Mutations in a nanobody directed at AfsQ1

The target was the transcriptional regulatory protein AfsQ1 from Maritalea.

Target sequence: METVLLIDDDDQIIDFLTPLLQEEGFRVLSCADGEAGLNLLKTTTPDLIVVDAMMPRIDGYQFLWHLNASPQTADIPTMMLTSRANASDVSYGKSLGADVYLTKPFQGKEVIACLNYLRVVSQEARKTV

Starting nanobody, numbered sequentially: QVQLQESGGGLVQAGGSLRLSCAASGSTSNIFLMGWYRQAPGKQRELVAAIFSSGSTVYANSVKGRFTISRDNAANTVYLQMNSLKPEDTAVYYCNVALDYLLSEDNLYWGQGTQVTVSS

In silico complex, binder last:
């Protein structure tokens, strides 16, 4: 059973996605902000991360920066939920990357499709060696 | 059964632009996802961008901000506008279609590919 860490300050998004992901066979852990997410990662290693781009205090980009700074967490496949792609998001100078970005608004099946893509890519990397 | 026809590839100088298109035909009612993958010589095929029937988009990190995907649901056609092209974008670009959110190999349809070459 694969574990997804879901980080979003909107509890309506958490409540919407959690049962959909559980129905697809994921164990779901959720955090309401980036600091709680980073603290959880000290004791738990999820298989996949879904993080919202816009959150107060520690946003999704700052979360990814911290994630990538530690070898223990840098390789966890990550999807970012983002507002419409805009070329003016210059807040961080370096877009430290989630593996994929899904634009809002989205449907639950679209989140699942992106997670299935990340699972397939991870599995293909293991098969080739 | 879905058949895909790509067009719009070619040779362009670095910094230039190209627009790819791909038309889906056959049993094409209610296509869930249309997208583009690319494969450079000696590399694995990788996602470039995808767009859902709802209009939501997915981009690989390497092309975010330079490429824009769009679709015409009535024509079952997907487009990839590629701006600020770099030599690293040189690859065969493949259109693909998924009929549902299960992205297993059995649910994906692939085009024959169109060559994009970016010269310095």
């Amino acid at each position: 059973m694969e574990t997804v860490l879901l980080i979003d300050d909107d509890d309506q998004i958490i409540d919407f996605l959690t049962p959909l992901l559980q129905e697809e066979g994921f164990r779901v852990l959720s955090c309401a902000d980036g600091e709680a997410g980073l603290n959880l990662l000290k004791t738990t290693t999820p298989d996949l991360i879904v993080v919202d781009a816009m959150m107060p205090r520690i946003d999704g980009y700052q979360f990814l920066w911290h994630l990538n700074a530690s070898p223990q967490t840098a390789d966890i496949p990550t999807m970012m939920l983002t507002s419409r792609a805009n070329a003016s998001d210059v807040s961080y100078g370096k877009s430290l990357g989630a593996d994929v970005y899904l634009t809002k608004p989205f449907q639950g099946k679209e989140v699942i499709a992106c997670l299935n893509y990340l699972r397939v890519v991870s599995q293909e990397a293991r098969k080739t060696v | 059964q879905v058949q895909l026809q790509e067009s719009g590839g070619g040779l362009v100088q670095a910094g230039g632009s190209l627009r790819l298109s791909c038309a889906a035909s056959g049993s094409t009612s209610n296509i869930f996802l249309m997208g583009w993958y690319r494969q450079a010589p000696g590399k694995q095929r990788e996602l470039v961008a995808a767009i859902f029937s709802s209009g939501s988009t997915v981009y690989a990190n390497s092309v975010k901000g330079r490429f824009t995907i769009s679709r015409d649901n009535a024509a079952n056609t997907v487009y990839l506008q590629m701006n600020s092209l770099k030599p690293e974008d040189t690859a065969v670009y493949y259109c693909n279609v998924a009929l549902d959110y299960l992205l297993s190999e059995d649910n994906l349809y692939w085009g024959q590919g169109t060559q994009v070459t970016v010269s310095s």

All structures and binding effects described here were predicted by computation, and none was measured in a laboratory.

Trial 1 took the starting nanobody as the reference and put alanine in place of Glu105 and glutamate in place of Asp106. Neither CDR3 residue had a steady contact with the target. Predicted affinity fell. The variant could not be placed reliably on the target, and the original contacts did not explain the loss.

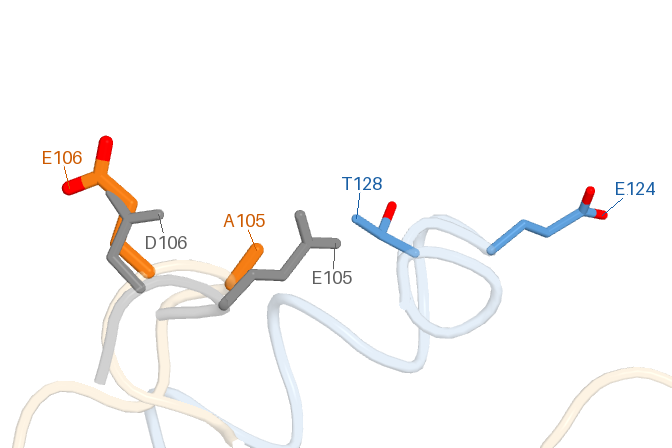
Alanine in place of Glu105 and glutamate in place of Asp106, with old side chains gray, new ones orange, and target Glu124 and Thr128 blue. Throughout, dashed lines are the polar contacts of just the one model drawn; the text follows the consensus of the predictions, so the two can differ.

Trial 2 put isoleucine in place of both Phe32 in CDR1 and Phe52 in CDR2. Phe32 had rested against target Lys109, Glu110 and Ala113, and Phe52 against target Leu102, Glu110, Ala113 and Cys114. The variant was predicted to bind far worse and had no dependable bound structure. Isoleucine is also hydrophobic, but its smaller, branched shape probably covered this surface less well than a flat ring.

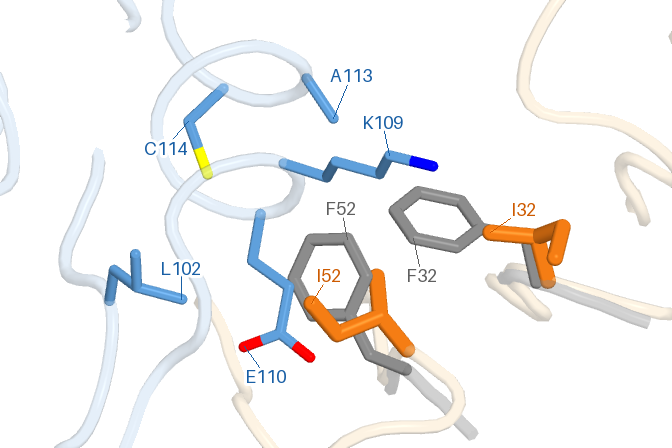
Isoleucine in place of Phe32 and Phe52, overlaid on the reference pose with target Leu102, Lys109, Glu110, Ala113 and Cys114.

Trial 3 introduced threonine in place of Ser56 and proline in place of Thr57, both in CDR2. Ser56 had hydrogen-bonded to target Glu110 and the backbone of target Pro105, while Thr57 had bonded to target Thr103, partly backbone to backbone. Predicted affinity fell sharply, leaving the new contacts uncertain. Proline lacks an amide hydrogen and may have broken the backbone pairing, although the added methyl at position 56 could also have interfered.

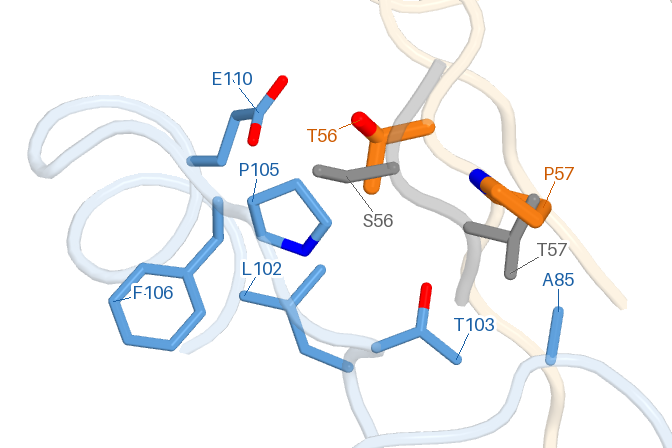
Threonine in place of Ser56 and proline in place of Thr57, near target Thr103, Pro105 and Glu110.

Trial 4 combined arginine in place of Tyr59 in CDR2 with leucine in place of Tyr101 in CDR3. Tyr59 had paired its backbone with that of the target's Tyr101. The nanobody's own Tyr101 had lain against target Glu24, Lys109 and Ile112, hydrogen-bonding to Glu24 and, through its backbone, to target Asn116. The combination was predicted to bind worse. No trustworthy pose emerged, and the loss of either tyrosine could have been responsible.

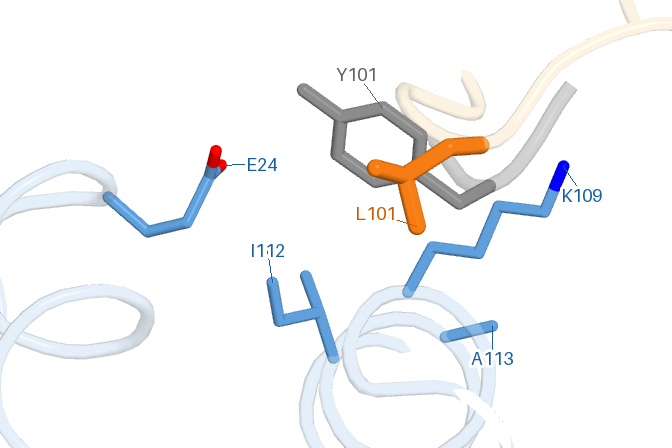
Leucine in place of nanobody Tyr101, beside target Glu24, Lys109, Ile112 and Ala113.

Trial 5 used glycine in place of Ser54 in CDR2 and valine in place of Leu102 in CDR3. The serine had hydrogen-bonded to target Glu110, whereas the leucine had only grazed target Glu24 and Asn116. Predicted affinity fell, and the binding mode was unresolved. Removing a hydroxyl that suited the glutamate's carboxylate was a plausible cause, but the mutations were not tested separately.

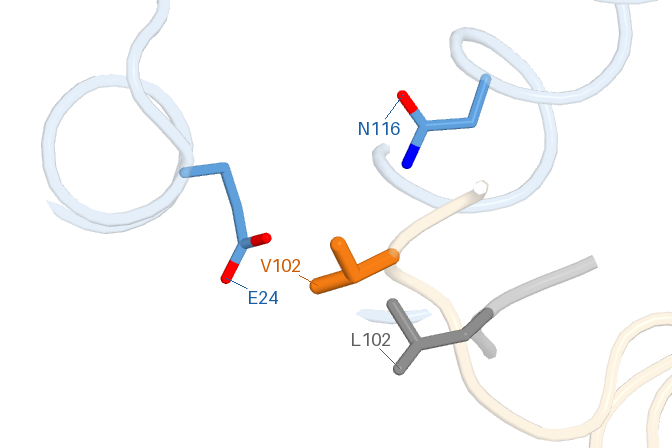
Valine in place of nanobody Leu102, with target Glu24 and Asn116.

Trial 6 tested tryptophan in place of Phe52, the ring seated against target Leu102, Glu110, Ala113 and Cys114. This single mutation brought a large fall in predicted affinity. No reliable complex was modelled, but the result suggested that being aromatic was not sufficient and that the larger indole fitted the space poorly.

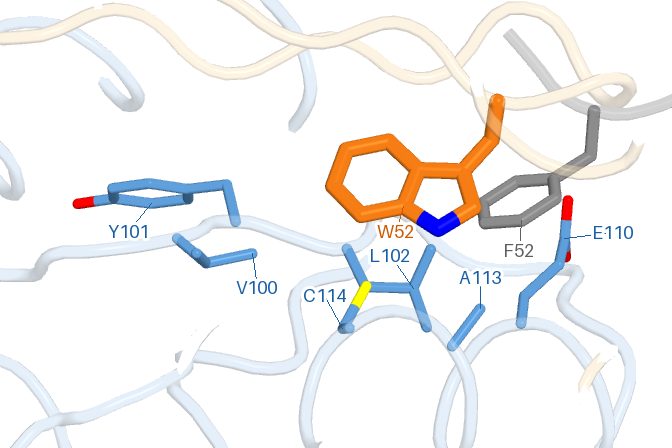
Tryptophan in place of Phe52, near target Leu102, Glu110, Ala113 and Cys114.

Trial 7 placed glycine at position 32, where phenylalanine had covered target Lys109, Glu110 and Ala113. The nanobody was predicted to bind much worse, and its position on the target became uncertain. Glycine presumably left the alanine and the nonpolar stems of the two charged residues uncovered, and it may also have loosened CDR1.

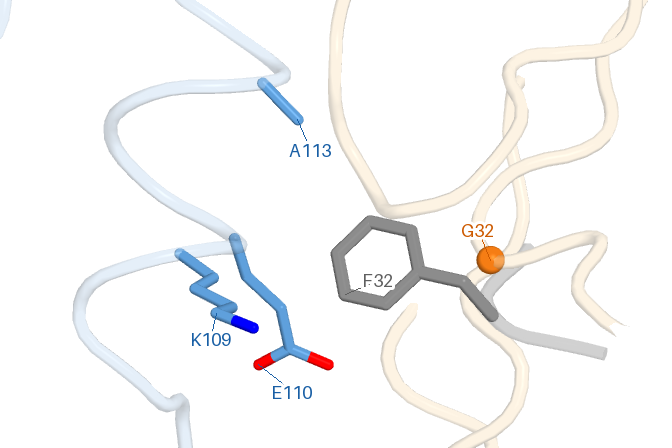
Glycine in place of Phe32, opposite target Lys109, Glu110 and Ala113.

Trial 8 put lysine in place of Ser56, the hydrogen-bond partner of target Pro105 and Glu110, and valine in place of Tyr59, the backbone partner of target Tyr101. Predicted affinity fell steeply, and no contacts could be assigned with confidence. Lysine can pair with glutamate, but it may have been too long for a site occupied by a short hydroxyl side chain. The valine's share of the loss was unknown.

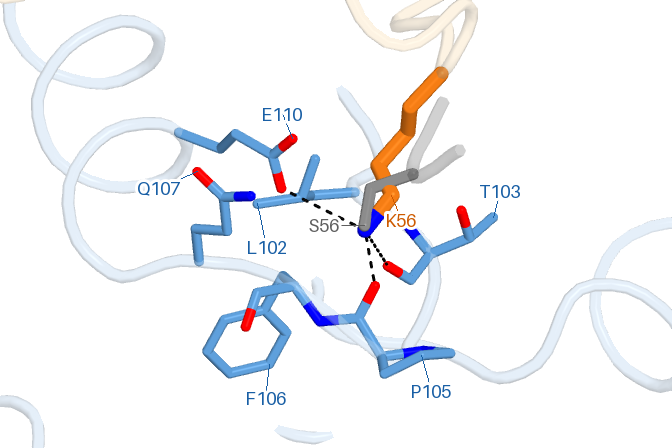
Lysine in place of Ser56, near target Thr103, Pro105, Phe106, Gln107 and Glu110.

Trial 9 examined aspartate in place of nanobody Tyr101, which had hydrogen-bonded to target Glu24 and leaned on target Lys109 and Ile112. The variant was predicted to bind far worse. Its pose was indeterminate, but the mutation probably both removed the ring's packing and brought a negative charge close to Glu24.

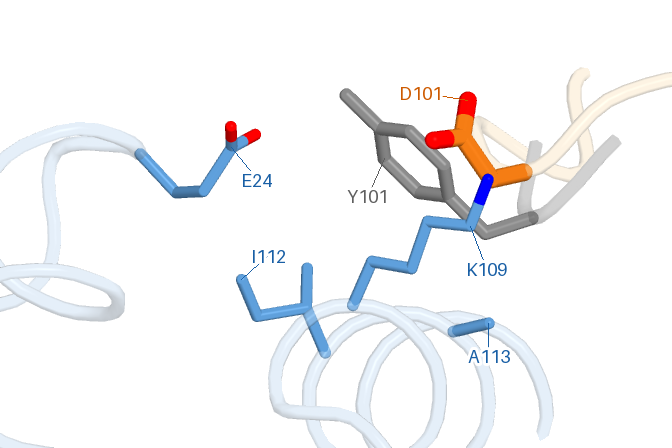
Aspartate in place of nanobody Tyr101, with target Glu24, Lys109, Ile112 and Ala113.

Trial 10 put valine in place of the same Tyr101, facing target Glu24, Lys109 and Ile112. Predicted affinity fell, though less than with aspartate, and again there was no dependable structure. Valine would avoid charge repulsion, but was likely too short to span the surface that the ring had covered.

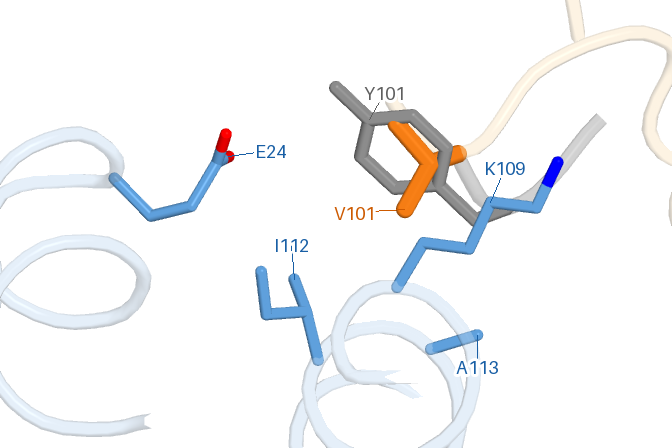
Valine in place of nanobody Tyr101, with target Glu24, Lys109, Ile112 and Ala113.

Trial 11 paired phenylalanine in place of Tyr59 with leucine in place of nanobody Tyr101. The former tyrosine had bonded to the backbone of target Tyr101, and the latter had occupied the patch around target Glu24. The pair was predicted to bind much worse and could not be positioned reliably. Leucine may have been a poor substitute for the ring, but the contacts did not explain why the loss exceeded that of trial 4, which had the same leucine and a more drastic change at position 59.

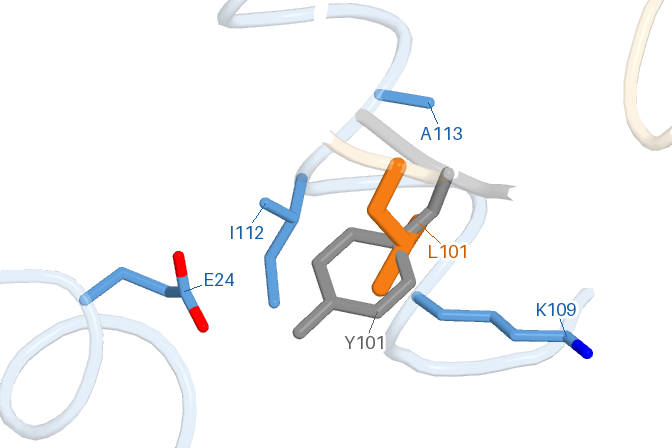
Leucine in place of nanobody Tyr101, facing target Glu24, Lys109, Ile112 and Ala113.

Trial 12 introduced methionine in place of Phe52, the neighbor of target Leu102, Glu110, Ala113 and Cys114. Predicted affinity fell, less severely than with tryptophan, and the bound arrangement was unclear. A flexible nonpolar chain may have adapted to the site more easily than an indole without reproducing the flat face of phenylalanine.

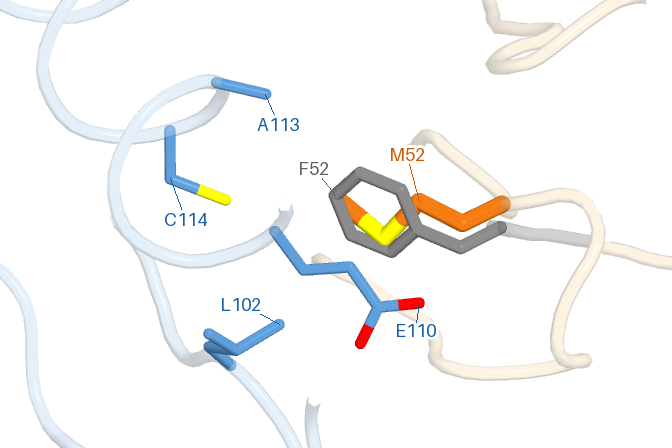
Methionine in place of Phe52, among target Leu102, Glu110, Ala113 and Cys114.

Trial 13 put serine in place of Leu33 in CDR1 and alanine in place of Glu105 in CDR3. Neither original residue had touched the target consistently. Predicted affinity rose sharply, and this variant became the reference. The new residues made no steady contacts either, and nanobody Phe52 lost its packing against target Ala113, so direct contacts did not account for the gain. An effect on loop conformation or overall charge was possible. The same alanine had been part of the unfavorable pair in trial 1, but neither mutation was tested alone, so neither could be credited.

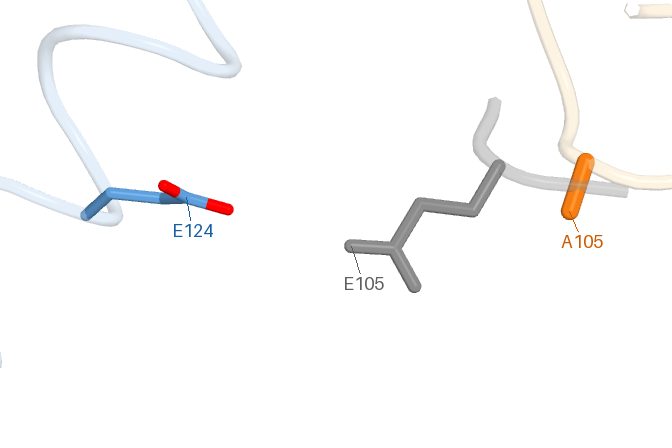
Alanine in place of Glu105, with target Glu124.

Trial 14 added aspartate in place of Ser53, a CDR2 residue with no lasting target contact. The variant was predicted to bind better and became the reference, carrying Ser33, Asp53 and Ala105 forward. Asp53 also lacked a steady partner on the target. Because it lay between nanobody Phe52 and Ser54, it may have helped to position those contacting residues.

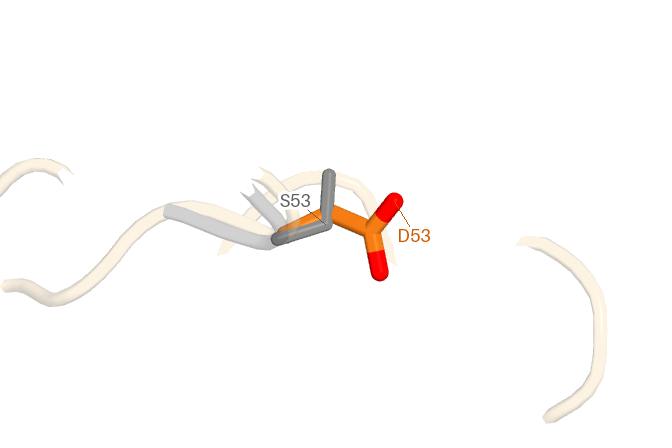
Aspartate in place of Ser53, with no target residue near enough to be shown.

Trial 15 used glycine in place of Ser56, which had bonded to target Pro105 and Glu110, and phenylalanine in place of Tyr59, which had paired with target Tyr101. A large fall in predicted affinity followed. Phe59 kept the backbone hydrogen bond, whereas Gly56 lost the serine's bonds and merely brushed target Thr103. This pointed to the missing serine hydroxyl, although a cost from Phe59, also present in trial 11, could not be excluded.

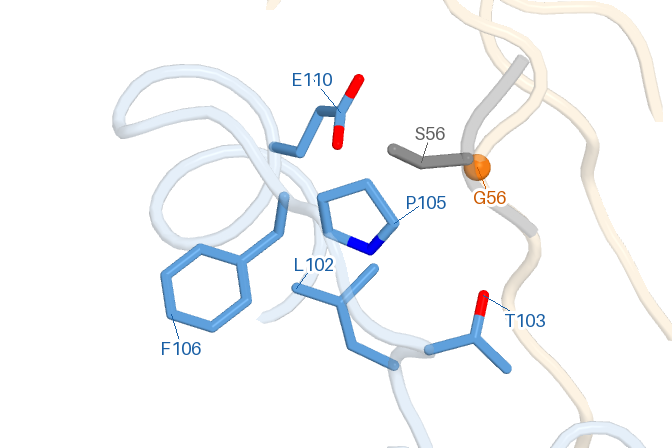
Glycine in place of Ser56, near target Thr103, Pro105 and Glu110.

Trial 16 combined arginine in place of Phe52 with methionine in place of Thr57. In the reference, Phe52 lay against target Leu102 and Glu110, and Thr57 hydrogen-bonded to target Thr103. The variant was predicted to bind far worse and gave no credible pose. Despite the nearby glutamate, arginine may have been ill suited to a partly nonpolar site, and methionine lacked threonine's hydroxyl.

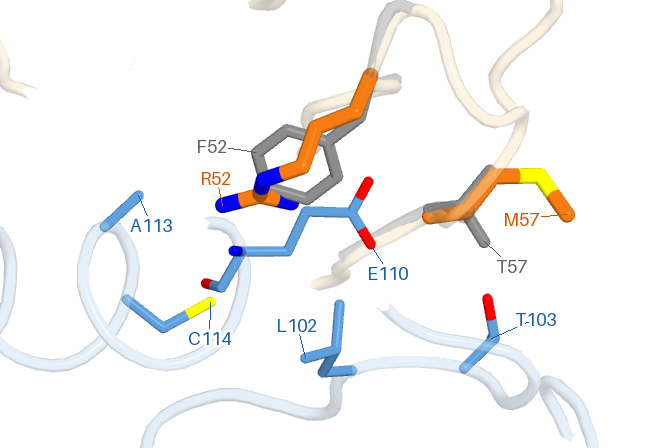
Arginine in place of Phe52 and methionine in place of Thr57, overlaid on the reference pose with target Leu102, Thr103 and Glu110.

Trial 17 put phenylalanine in place of Tyr101 and tyrosine in place of Leu102, both in CDR3. Nanobody Tyr101 had contacted target Glu24, Lys109, Ile112, Ala113 and Asn116, while the leucine had skimmed Glu24 and Asn116. Predicted affinity was essentially unchanged, and the reference was retained. Phe101 lost the hydrogen bond to Glu24 but kept the packing and the backbone bond to Asn116, and Tyr102 made only the same glancing contacts as leucine. The ring at position 101 therefore seemed more important than its hydroxyl, unless the two mutations offset each other.

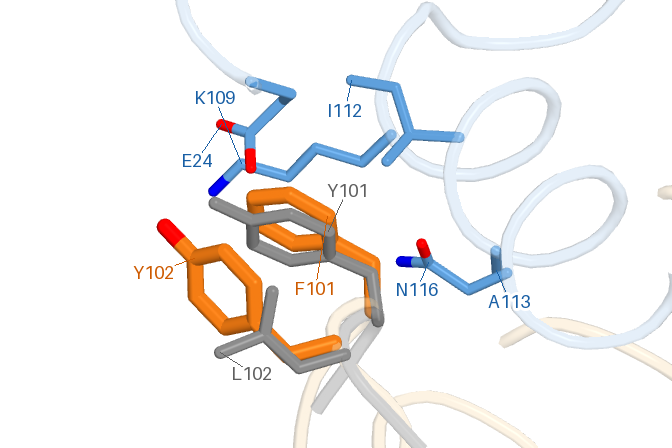
Phenylalanine in place of nanobody Tyr101 and tyrosine in place of nanobody Leu102, with target Glu24, Lys109, Ile112, Ala113 and Asn116.

The best design overall came from trial 14, with serine in place of Leu33, aspartate in place of Ser53 and alanine in place of Glu105. It was predicted to bind far better than the starting nanobody, and its interface was modelled with moderate confidence.

Final nanobody: QVQLQESGGGLVQAGGSLRLSCAASGSTSNIFSMGWYRQAPGKQRELVAAIFDSGSTVYANSVKGRFTISRDNAANTVYLQMNSLKPEDTAVYYCNVALDYLLSADNLYWGQGTQVTVSS

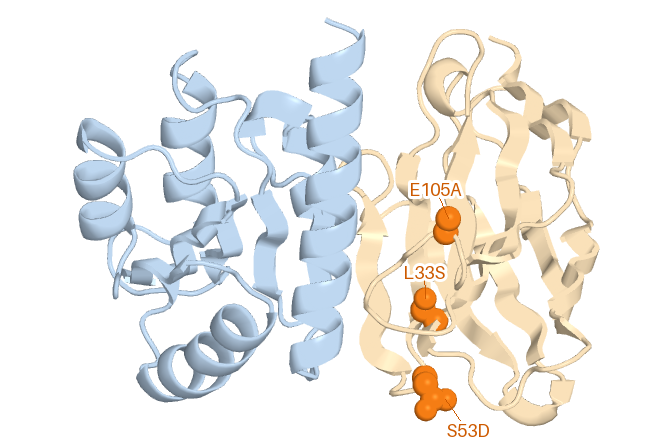
The final complex, with the target pale blue, the nanobody pale orange and the side chains that differ from the start as orange spheres.

The predictions favored a nanobody that laid aromatic rings along the target helix running through Lys109 and Cys114. Phenylalanine was preferred at nanobody positions 32 and 52, and position 101 accepted tyrosine or, alongside Tyr102, phenylalanine. They also favored short hydroxyl side chains in CDR2, with Ser54 and Ser56 bonding to target Glu110 and Thr57 to target Thr103, together with backbone pairing at positions 57 and 59.

Other nanobody residues supported the modelled interface but were never varied, so their preferences remained unknown. Tyr37, Leu47 and Leu103 gathered around target Tyr117, and Val58 sat against a patch including target Val100 and Cys114. Asn61 hydrogen-bonded to target Asp99 and Tyr101, and Lys64 formed a salt bridge with target Asp89.

The predictions disfavored removing the ring at nanobody position 32, 52 or 101, enlarging it at 52, and placing aspartate at 101. Every paired mutation that altered Ser54, Ser56, Thr57 or Tyr59 was also unfavorable. Predicted affinity rose only when the contacting residues were kept and nearby loop positions without steady target contacts were changed.